# Fitting a minibinder to a MerR-type helix-turn-helix protein

The surface we are covering has a cluster of tyrosines at its centre, with several arginines around the edge. It belongs to an HTH merR-type domain-containing protein from Pediococcus ethanolidurans. Our 69-residue binder meets it with an N-terminal loop and two helices. All the structures and binding outcomes here are computational estimates, and none has been measured.

The target: MKIKDAAKLIGIPTETIYYYERAGIIPKVGRDKSGYRDYQTSDLNWLFMVKRFRQTGFSVASIKRFTDMLVSPEDHREEEKQFLNNQLAEVDQKIIALQESKAMLKYKIETFDYHLGLANDKEHPTPEKMWENPNFNLD

The starting binder: NNEGEPDPDMTLRQRILYKQLYPAEQELEDLDKALKAATASGDEEARRKLLAQIAAVKRKIAEIEKALD

Co-folded model of the target and the binder:
Amino acid sequence: MKIKDAAKLIGIPTETIYYYERAGIIPKVGRDKSGYRDYQTSDLNWLFMVKRFRQTGFSVASIKRFTDMLVSPEDHREEEKQFLNNQLAEVDQKIIALQESKAMLKYKIETFDYHLGLANDKEHPTPEKMWENPNFNLD
Amino acid sequence: NNEGEPDPDMTLRQRILYKQLYPAEQELEDLDKALKAATASGDEEARRKLLAQIAAVKRKIAEIEKALD
Repeated sequence: MKIKDAAKLIGIPTETIYYYERAGIIPKVGRDKSGYRDYQTSDLNWLFMVKRFRQTGFSVASIKRFTDMLVSPEDHREEEKQFLNNQLAEVDQKIIALQESKAMLKYKIETFDYHLGLANDKEHPTPEKMWENPNFNLD
Repeated sequence: NNEGEPDPDMTLRQRILYKQLYPAEQELEDLDKALKAATASGDEEARRKLLAQIAAVKRKIAEIEKALD
């Protein structure tokens, strides 16, 4: 298929696809008889993998290193597996951080009406009271 | 168009240059089609003009690619 069709299918712009090929983030794409890029299933799978890694926050440099290992004639299987394990661990840390942020928001929502109740002194709660956290009041 | 957002690690200069490649390659493809038609009809003047235009577009693509190095 042509680059425009590949871009539409994968959901990334043509300039990003050109960038990934030229930067070595994906392998070079084969050409048709007329010399135009012809995206095969393997090229689409590479683009999809790169899109997924980028959405997860993997750097272009780390993805390029992984691509270089995969296309190398040398056996890098242990190093490739270690790369995937390291990236999985990095994703797990992001999930933990997001779960902690979610828990804090839930706590603030649950205590929101309580803070309004403390304004029975005929004054509205100050913004400083909104952000009070029992875990940080250890003095 | 409508393919999502560009990769944020591209510089503005890279985005401009890579955005020029797609329409330049489309122009080259259109000129190649016109060249085939001119060759089939025996229109030698059209063929020479199209070959010159093809060479100019190929030079533009090569300049874009060199600027990306």

Each design makes substitutions in the reference, our best binder so far, and is compared with it. Residues belong to the binder unless I assign them to the target.

## Glu5Val/Glu25Tyr

Loop residue Glu5 only grazes target Pro13 and Thr16. Glu25, in the first helix, hydrogen-bonds to target Tyr18 and forms a salt bridge with target Arg37.

Predicted affinity is about the same, so we keep the starting binder. Val5 stays peripheral, while Tyr25 rests against target Tyr18 and Tyr36. Aromatic packing may make up for the lost polar bonds.

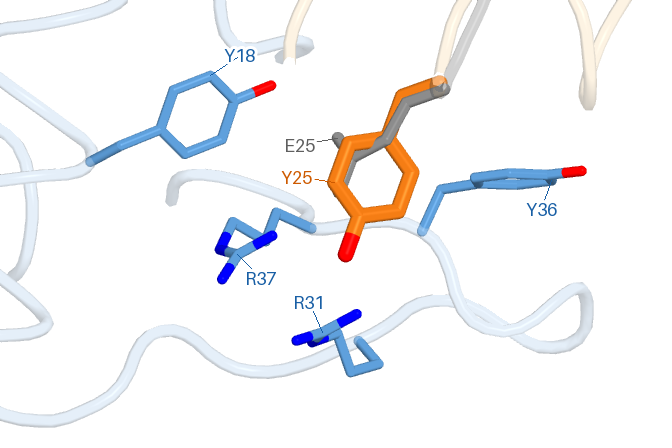
Glu25Tyr beside target Tyr18, Tyr36 and Arg37, with the old side chain gray, the new one orange and target residues blue. In every panel, a dashed line is a polar contact in that particular model; the text counts only contacts that most of the models share.

## Glu5Ile/Asp7Leu

Alongside the lightly touching Glu5, we change Asp7. This loop residue lies against target Tyr19, hydrogen-bonds to target Tyr20, bridges to target Arg54 and reaches target Thr16 through its backbone.

Predicted affinity is far lower, and no reliable binding pose emerges. Leucine cannot supply a carboxylate's bonds, which makes position 7 the likelier cause, though the substitutions are not separated.

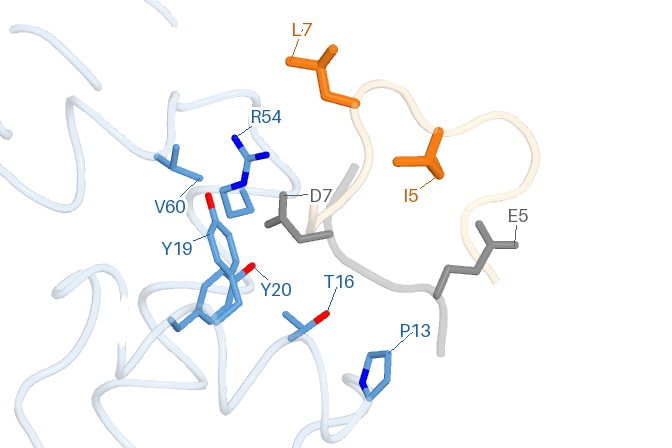
Asp7Leu and Glu5Ile, overlaid on the reference pose, near target Thr16, Tyr20 and Arg54.

## Leu21Met/Leu28Pro

Both leucines sit in the first helix. Leu21 leans on target Tyr18, and Leu28 just brushes target Tyr36.

This pair has much lower predicted affinity, and the binder cannot be placed with confidence. Proline lacks the backbone hydrogen a helix needs and may distort this one, although methionine could contribute.

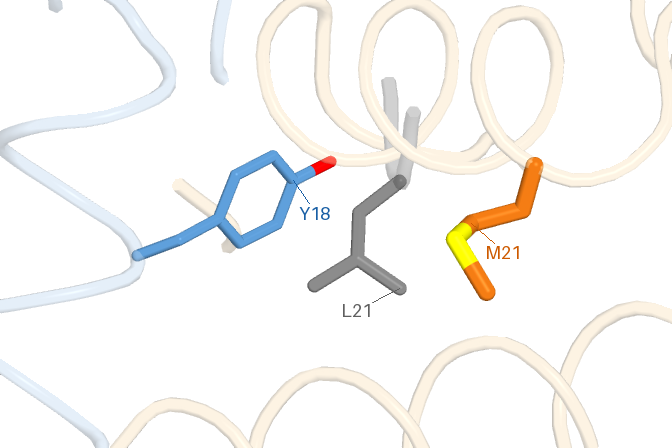
Leu21Met, superimposed on the reference pose, beside target Tyr18.

## Leu28Gly

Now we remove the side chain of Leu28, with its faint contact to target Tyr36.

Predicted affinity is higher, and this becomes the reference. Gly28 is just as marginal, but Gln14 now meets target Tyr19, Asp32 moves its hydrogen bond from target Tyr36 to Ser34, and Glu3 and Pro6 lose contacts. Perhaps less bulk lets the helix settle differently.

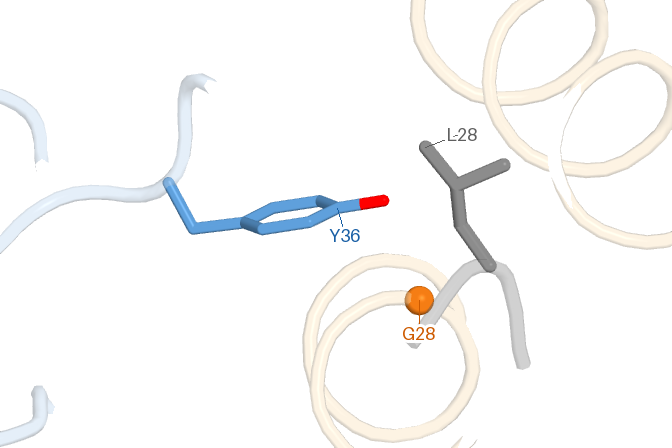
Leu28Gly next to target Tyr36.

## Glu5Pro

Back in the loop, Glu5 still skims target Pro13 and Thr16.

Proline leaves predicted affinity essentially unchanged and is not kept. It hardly touches the target, and although Glu3 gains contacts with target Ala7 and Ile12, they bring no evident benefit.

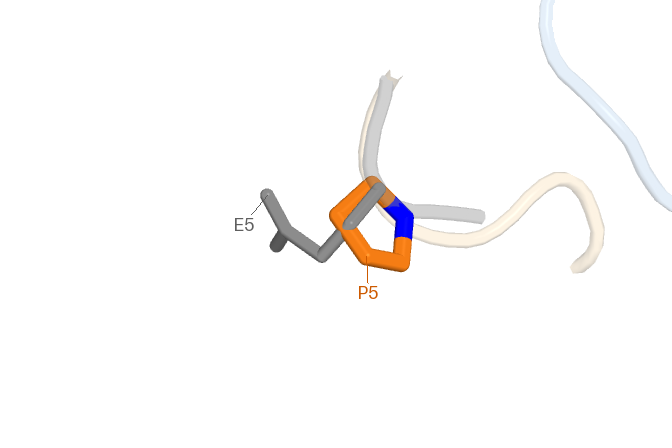
Glu5Pro, with no target residue near enough to draw.

## Tyr18Phe

The binder's Tyr18, in the first helix, nestles among target Glu15, Tyr18, Tyr19 and Arg22.

Without its hydroxyl, predicted affinity holds steady, and the reference stands. Phenylalanine keeps the same neighbours, suggesting that the ring does the work.

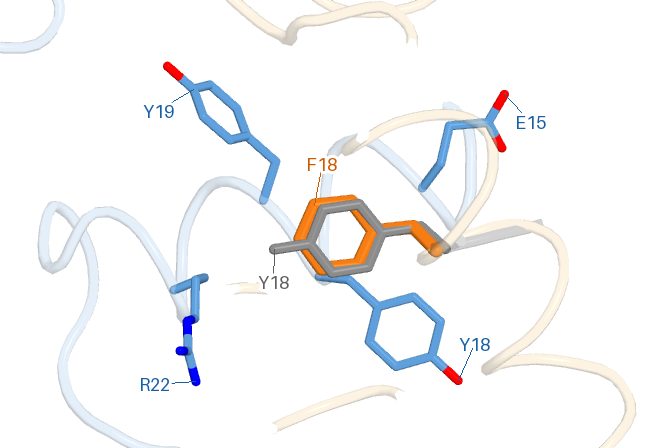
Tyr18Phe among target Glu15, Tyr18, Tyr19 and Arg22.

## Asn2Met/Lys19Tyr

Asn2, at the loop's tip, scarcely reaches target Gly11. Lys19, in the first helix, lies against target Glu15.

The result is a far lower predicted affinity. Met2 grazes target Pro13, and the new tyrosine has little contact with target Glu15. Losing a positive charge beside that acid is a plausible cause, but either substitution could be responsible.

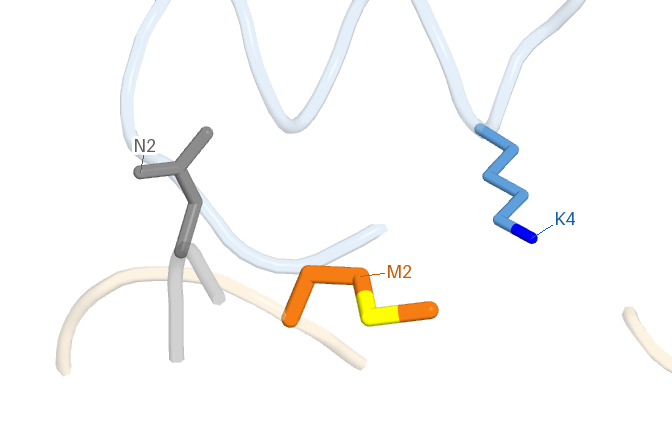
Asn2Met and target Lys4, with the earlier binder overlaid on the new pose.

## Asp7Ile

Here Asp7 changes alone, in its site among target Thr16, Tyr19, Tyr20 and Arg54.

Predicted affinity is lower. Ile7 lies instead against target Val60, Ala61 and Lys64, and Met10 and Gln14 lose contacts too. Together with the leucine design, this suggests that hydrophobic packing cannot replace the aspartate's polar bonds.

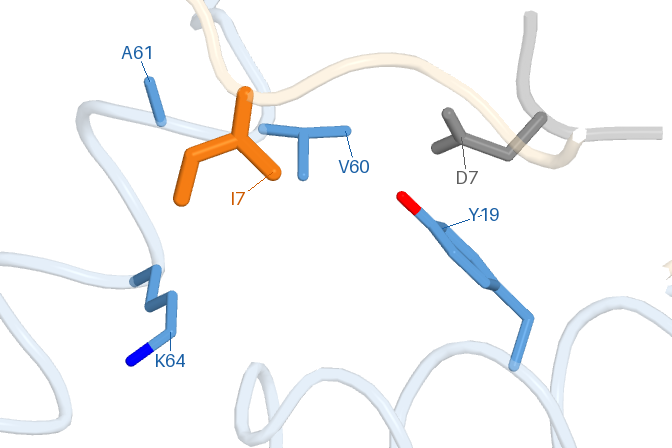
Asp7Ile with target Tyr19, Val60, Ala61 and Lys64, the earlier binder overlaid on the new pose.

## Asn2Gln

We lengthen Asn2, whose only contact is a faint one with target Gly11.

There is no appreciable change in predicted affinity, and asparagine stays. Gln2 finds no lasting partner, so this tip probably contributes little.

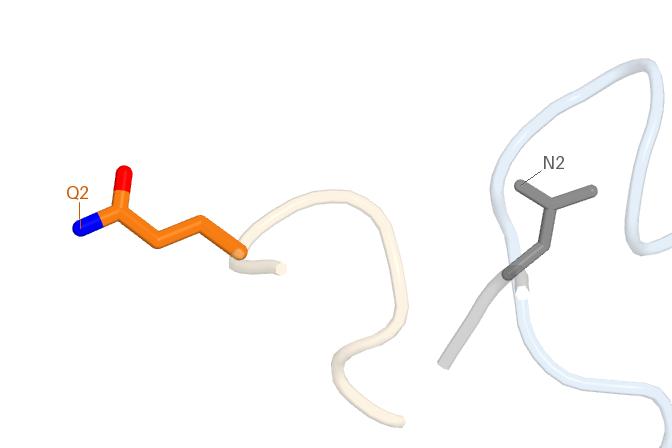
Asn2Gln, with the earlier binder overlaid on the new pose and no target residue close enough to draw.

## Glu5Pro/Arg15Leu

Glu5 sits at the fringe, by target Pro13 and Thr16. Arg15, in the first helix, has no consistent contact with the target.

Predicted affinity comes out higher, and we carry both forward. Leu15 packs against target Glu15, and Lys19 now forms a salt bridge with that same glutamate. Since Glu5Pro alone makes no difference, leucine probably drives the gain, perhaps by helping to position the lysine.

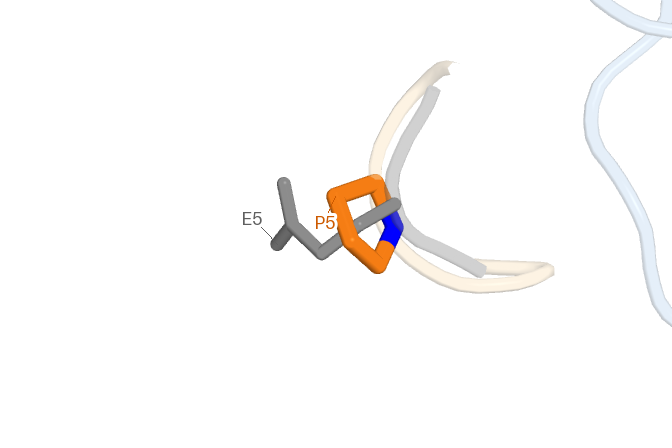
Glu5Pro, with no target residue within drawing range.

## Pro6Tyr

Pro6 constrains the loop backbone and lightly touches target Pro13 and Thr16.

With tyrosine, predicted affinity is lower. The larger ring makes only glancing contacts, and Met10 comes away from target Glu15. Proline may be useful for holding the loop in shape.

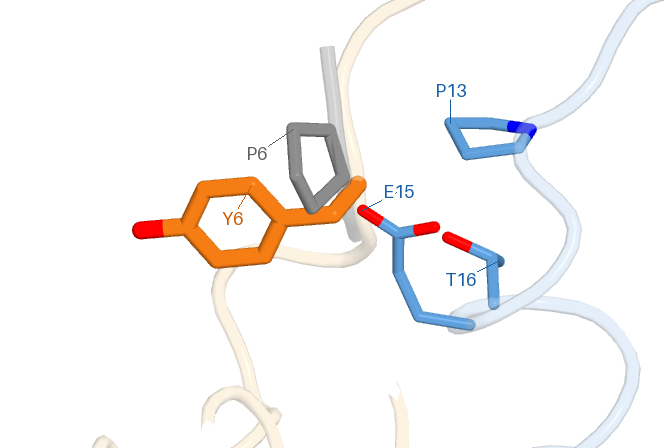
Pro6Tyr near target Pro13, Glu15 and Thr16.

## Glu65Gln

Glu65, in the second helix, forms salt bridges with target Arg31 and Arg37, and its backbone hydrogen-bonds to target Arg22.

The neutral amide gives far lower predicted affinity. Gln65 keeps the backbone bond but loses the salt bridges. Because its shape is so similar, the missing charge is the likely reason.

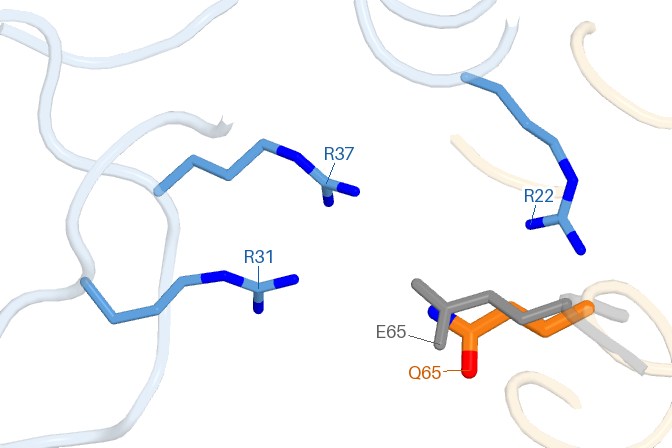
Glu65Gln among target Arg22, Arg31 and Arg37.

## Asp9Val/Asp69Glu

Asp9, in the loop, pairs with target Arg54 and rests on target Val60. The C-terminal Asp69 pairs with target Arg22.

Predicted affinity is much lower. Both salt bridges disappear: Val9 makes a backbone hydrogen bond to target Tyr19, and Glu69 only brushes target Arg22. Asp7 also loses its hydrogen bonds, so the loop seems to be dislodged, though we cannot divide the blame.

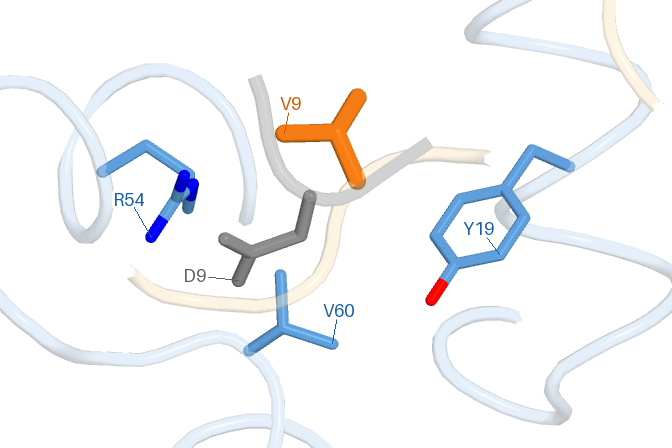
Asp9Val with target Tyr19, Arg54 and Val60.

## Lys49Arg/Glu65Asp

In the second helix, Lys49 has no regular target partner, while Glu65 bridges to target Arg31 and Arg37.

Predicted affinity stays level, so neither is adopted. Arg49 remains out of contact, and the shorter Asp65 pairs with target Arg22 instead. It appears that an acid here can switch arginines without penalty.

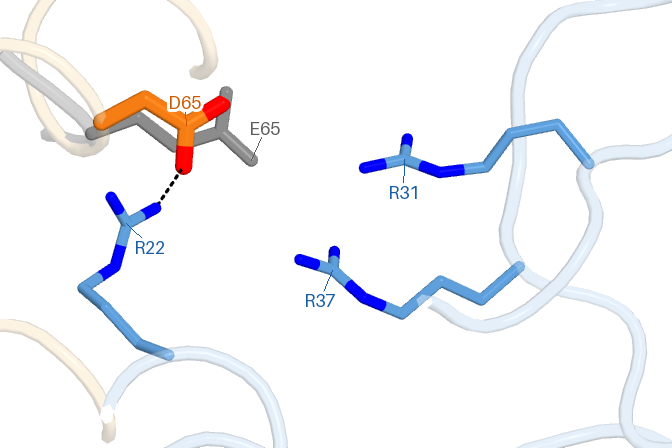
Glu65Asp with target Arg22, Arg31 and Arg37.

## Tyr22Phe/Asp32Asn

Both positions are in the first helix. Tyr22 packs against target Ile3, Lys4, Thr14 and Tyr18, and Asp32 hydrogen-bonds to target Ser34.

Together these changes give lower predicted affinity. Phe22 keeps its neighbours, but Asn32 touches the serine without bonding. Lys58 also loses its hydrogen bond to that serine's backbone, and Glu65 loses its salt bridges. This hints at a loosened polar network, without clearing either substitution.

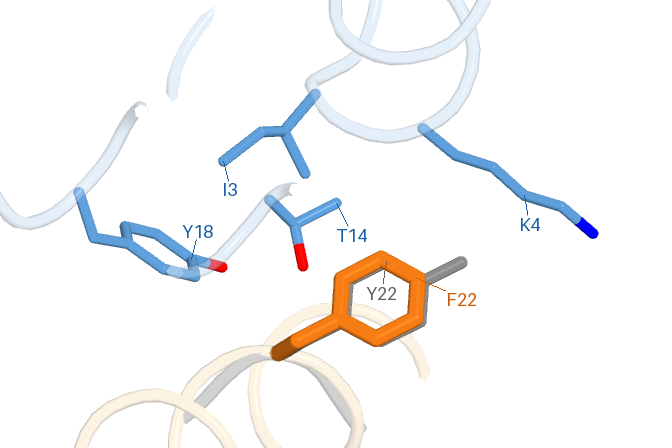
Tyr22Phe against target Ile3, Lys4, Thr14 and Tyr18.

## Pro23Ala/Glu65Asp

Pro23 lies within the first helix and makes no steady contact with the target. Glu65 engages target Arg22, Arg31 and Arg37.

Predicted affinity is higher, giving us a new reference. Asp65 binds target Arg22 through both backbone and side chain, Met10 regains target Thr16, and Ala23 stays clear of the interface. Asp65 brings no gain when paired with Arg49, so a more regular helix with alanine is a reasonable guess, but alanine is never tested alone.

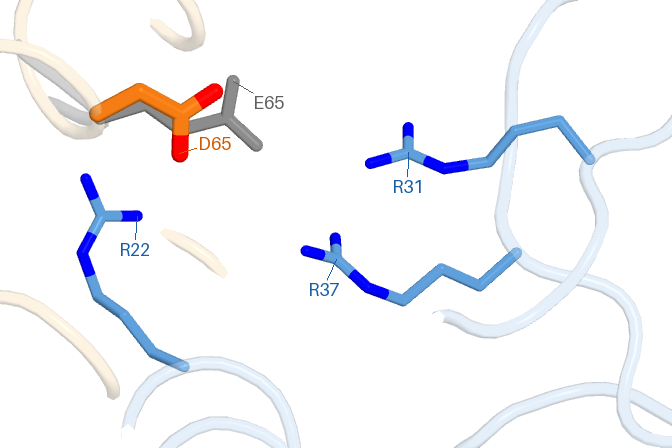
Glu65Asp beside target Arg22, Arg31 and Arg37.

## Gln14Glu/Gln26Ser

These first-helix glutamines are at the margins, Gln14 grazing target Tyr19 and Gln26 grazing target Ile3.

Predicted affinity hardly moves, and we keep the glutamines. Glu14 makes the same faint contact and Ser26 none that lasts, so neither position seems to bear much load.

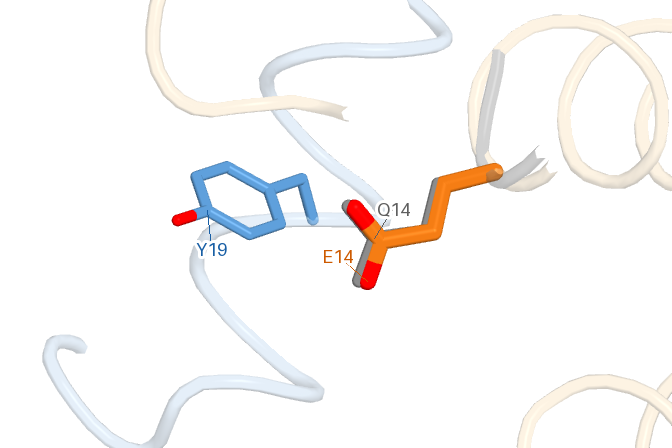
Gln14Glu near target Tyr19.

## Lys33Gln

Lys33, in the first helix, has no persistent contact with the target.

Removing its charge makes no real difference to predicted affinity, and the reference remains. Gln33 is likewise unengaged, which probably explains the tolerance.

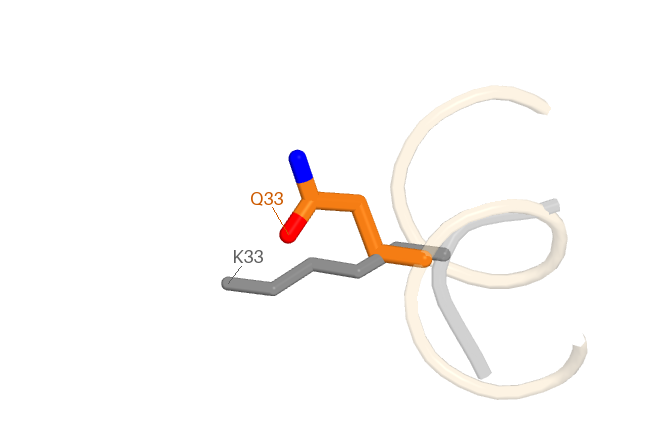
Lys33Gln, with no target residue close enough to show.

## What this target wants

The best design overall carries Glu5Pro/Arg15Leu/Pro23Ala/Leu28Gly/Glu65Asp. Its interface is modelled with confidence, and its predicted affinity is far higher than that of the starting binder.

Its sequence: NNEGPPDPDMTLRQLILYKQLYAAEQEGEDLDKALKAATASGDEEARRKLLAQIAAVKRKIAEIDKALD

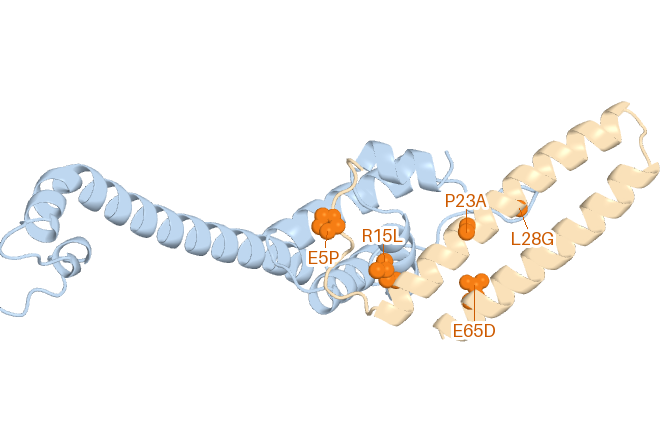
The whole final complex, with the target pale blue, the binder pale orange and side chains that differ from the start as orange spheres.

The predictions favor acids facing the target's arginines. Asp7 and Asp9 meet target Arg54, while Asp65 and Asp69 meet target Arg22. The case is clearest at positions 7 and 65, where single uncharged replacements lower predicted affinity.

In the centre, they favor hydrophobic packing: an aromatic ring at 18, with Met10, Leu21 and Tyr22 alongside, covering the target's Tyr18, Tyr19 and their neighbours. Leu15 and the positive Lys19 suit target Glu15. Toward the edge, Glu25 reaches target Arg37, though tyrosine is tolerated there, and Asp32 and Lys58 hydrogen-bond to target Ser34.

The models also prefer glycine to leucine at 28, proline to tyrosine at 6, and possibly alanine at 23. What they suggest avoiding is a hydrophobic residue in place of the loop's aspartates, a neutral side chain at 65 and, less certainly, proline within the first helix.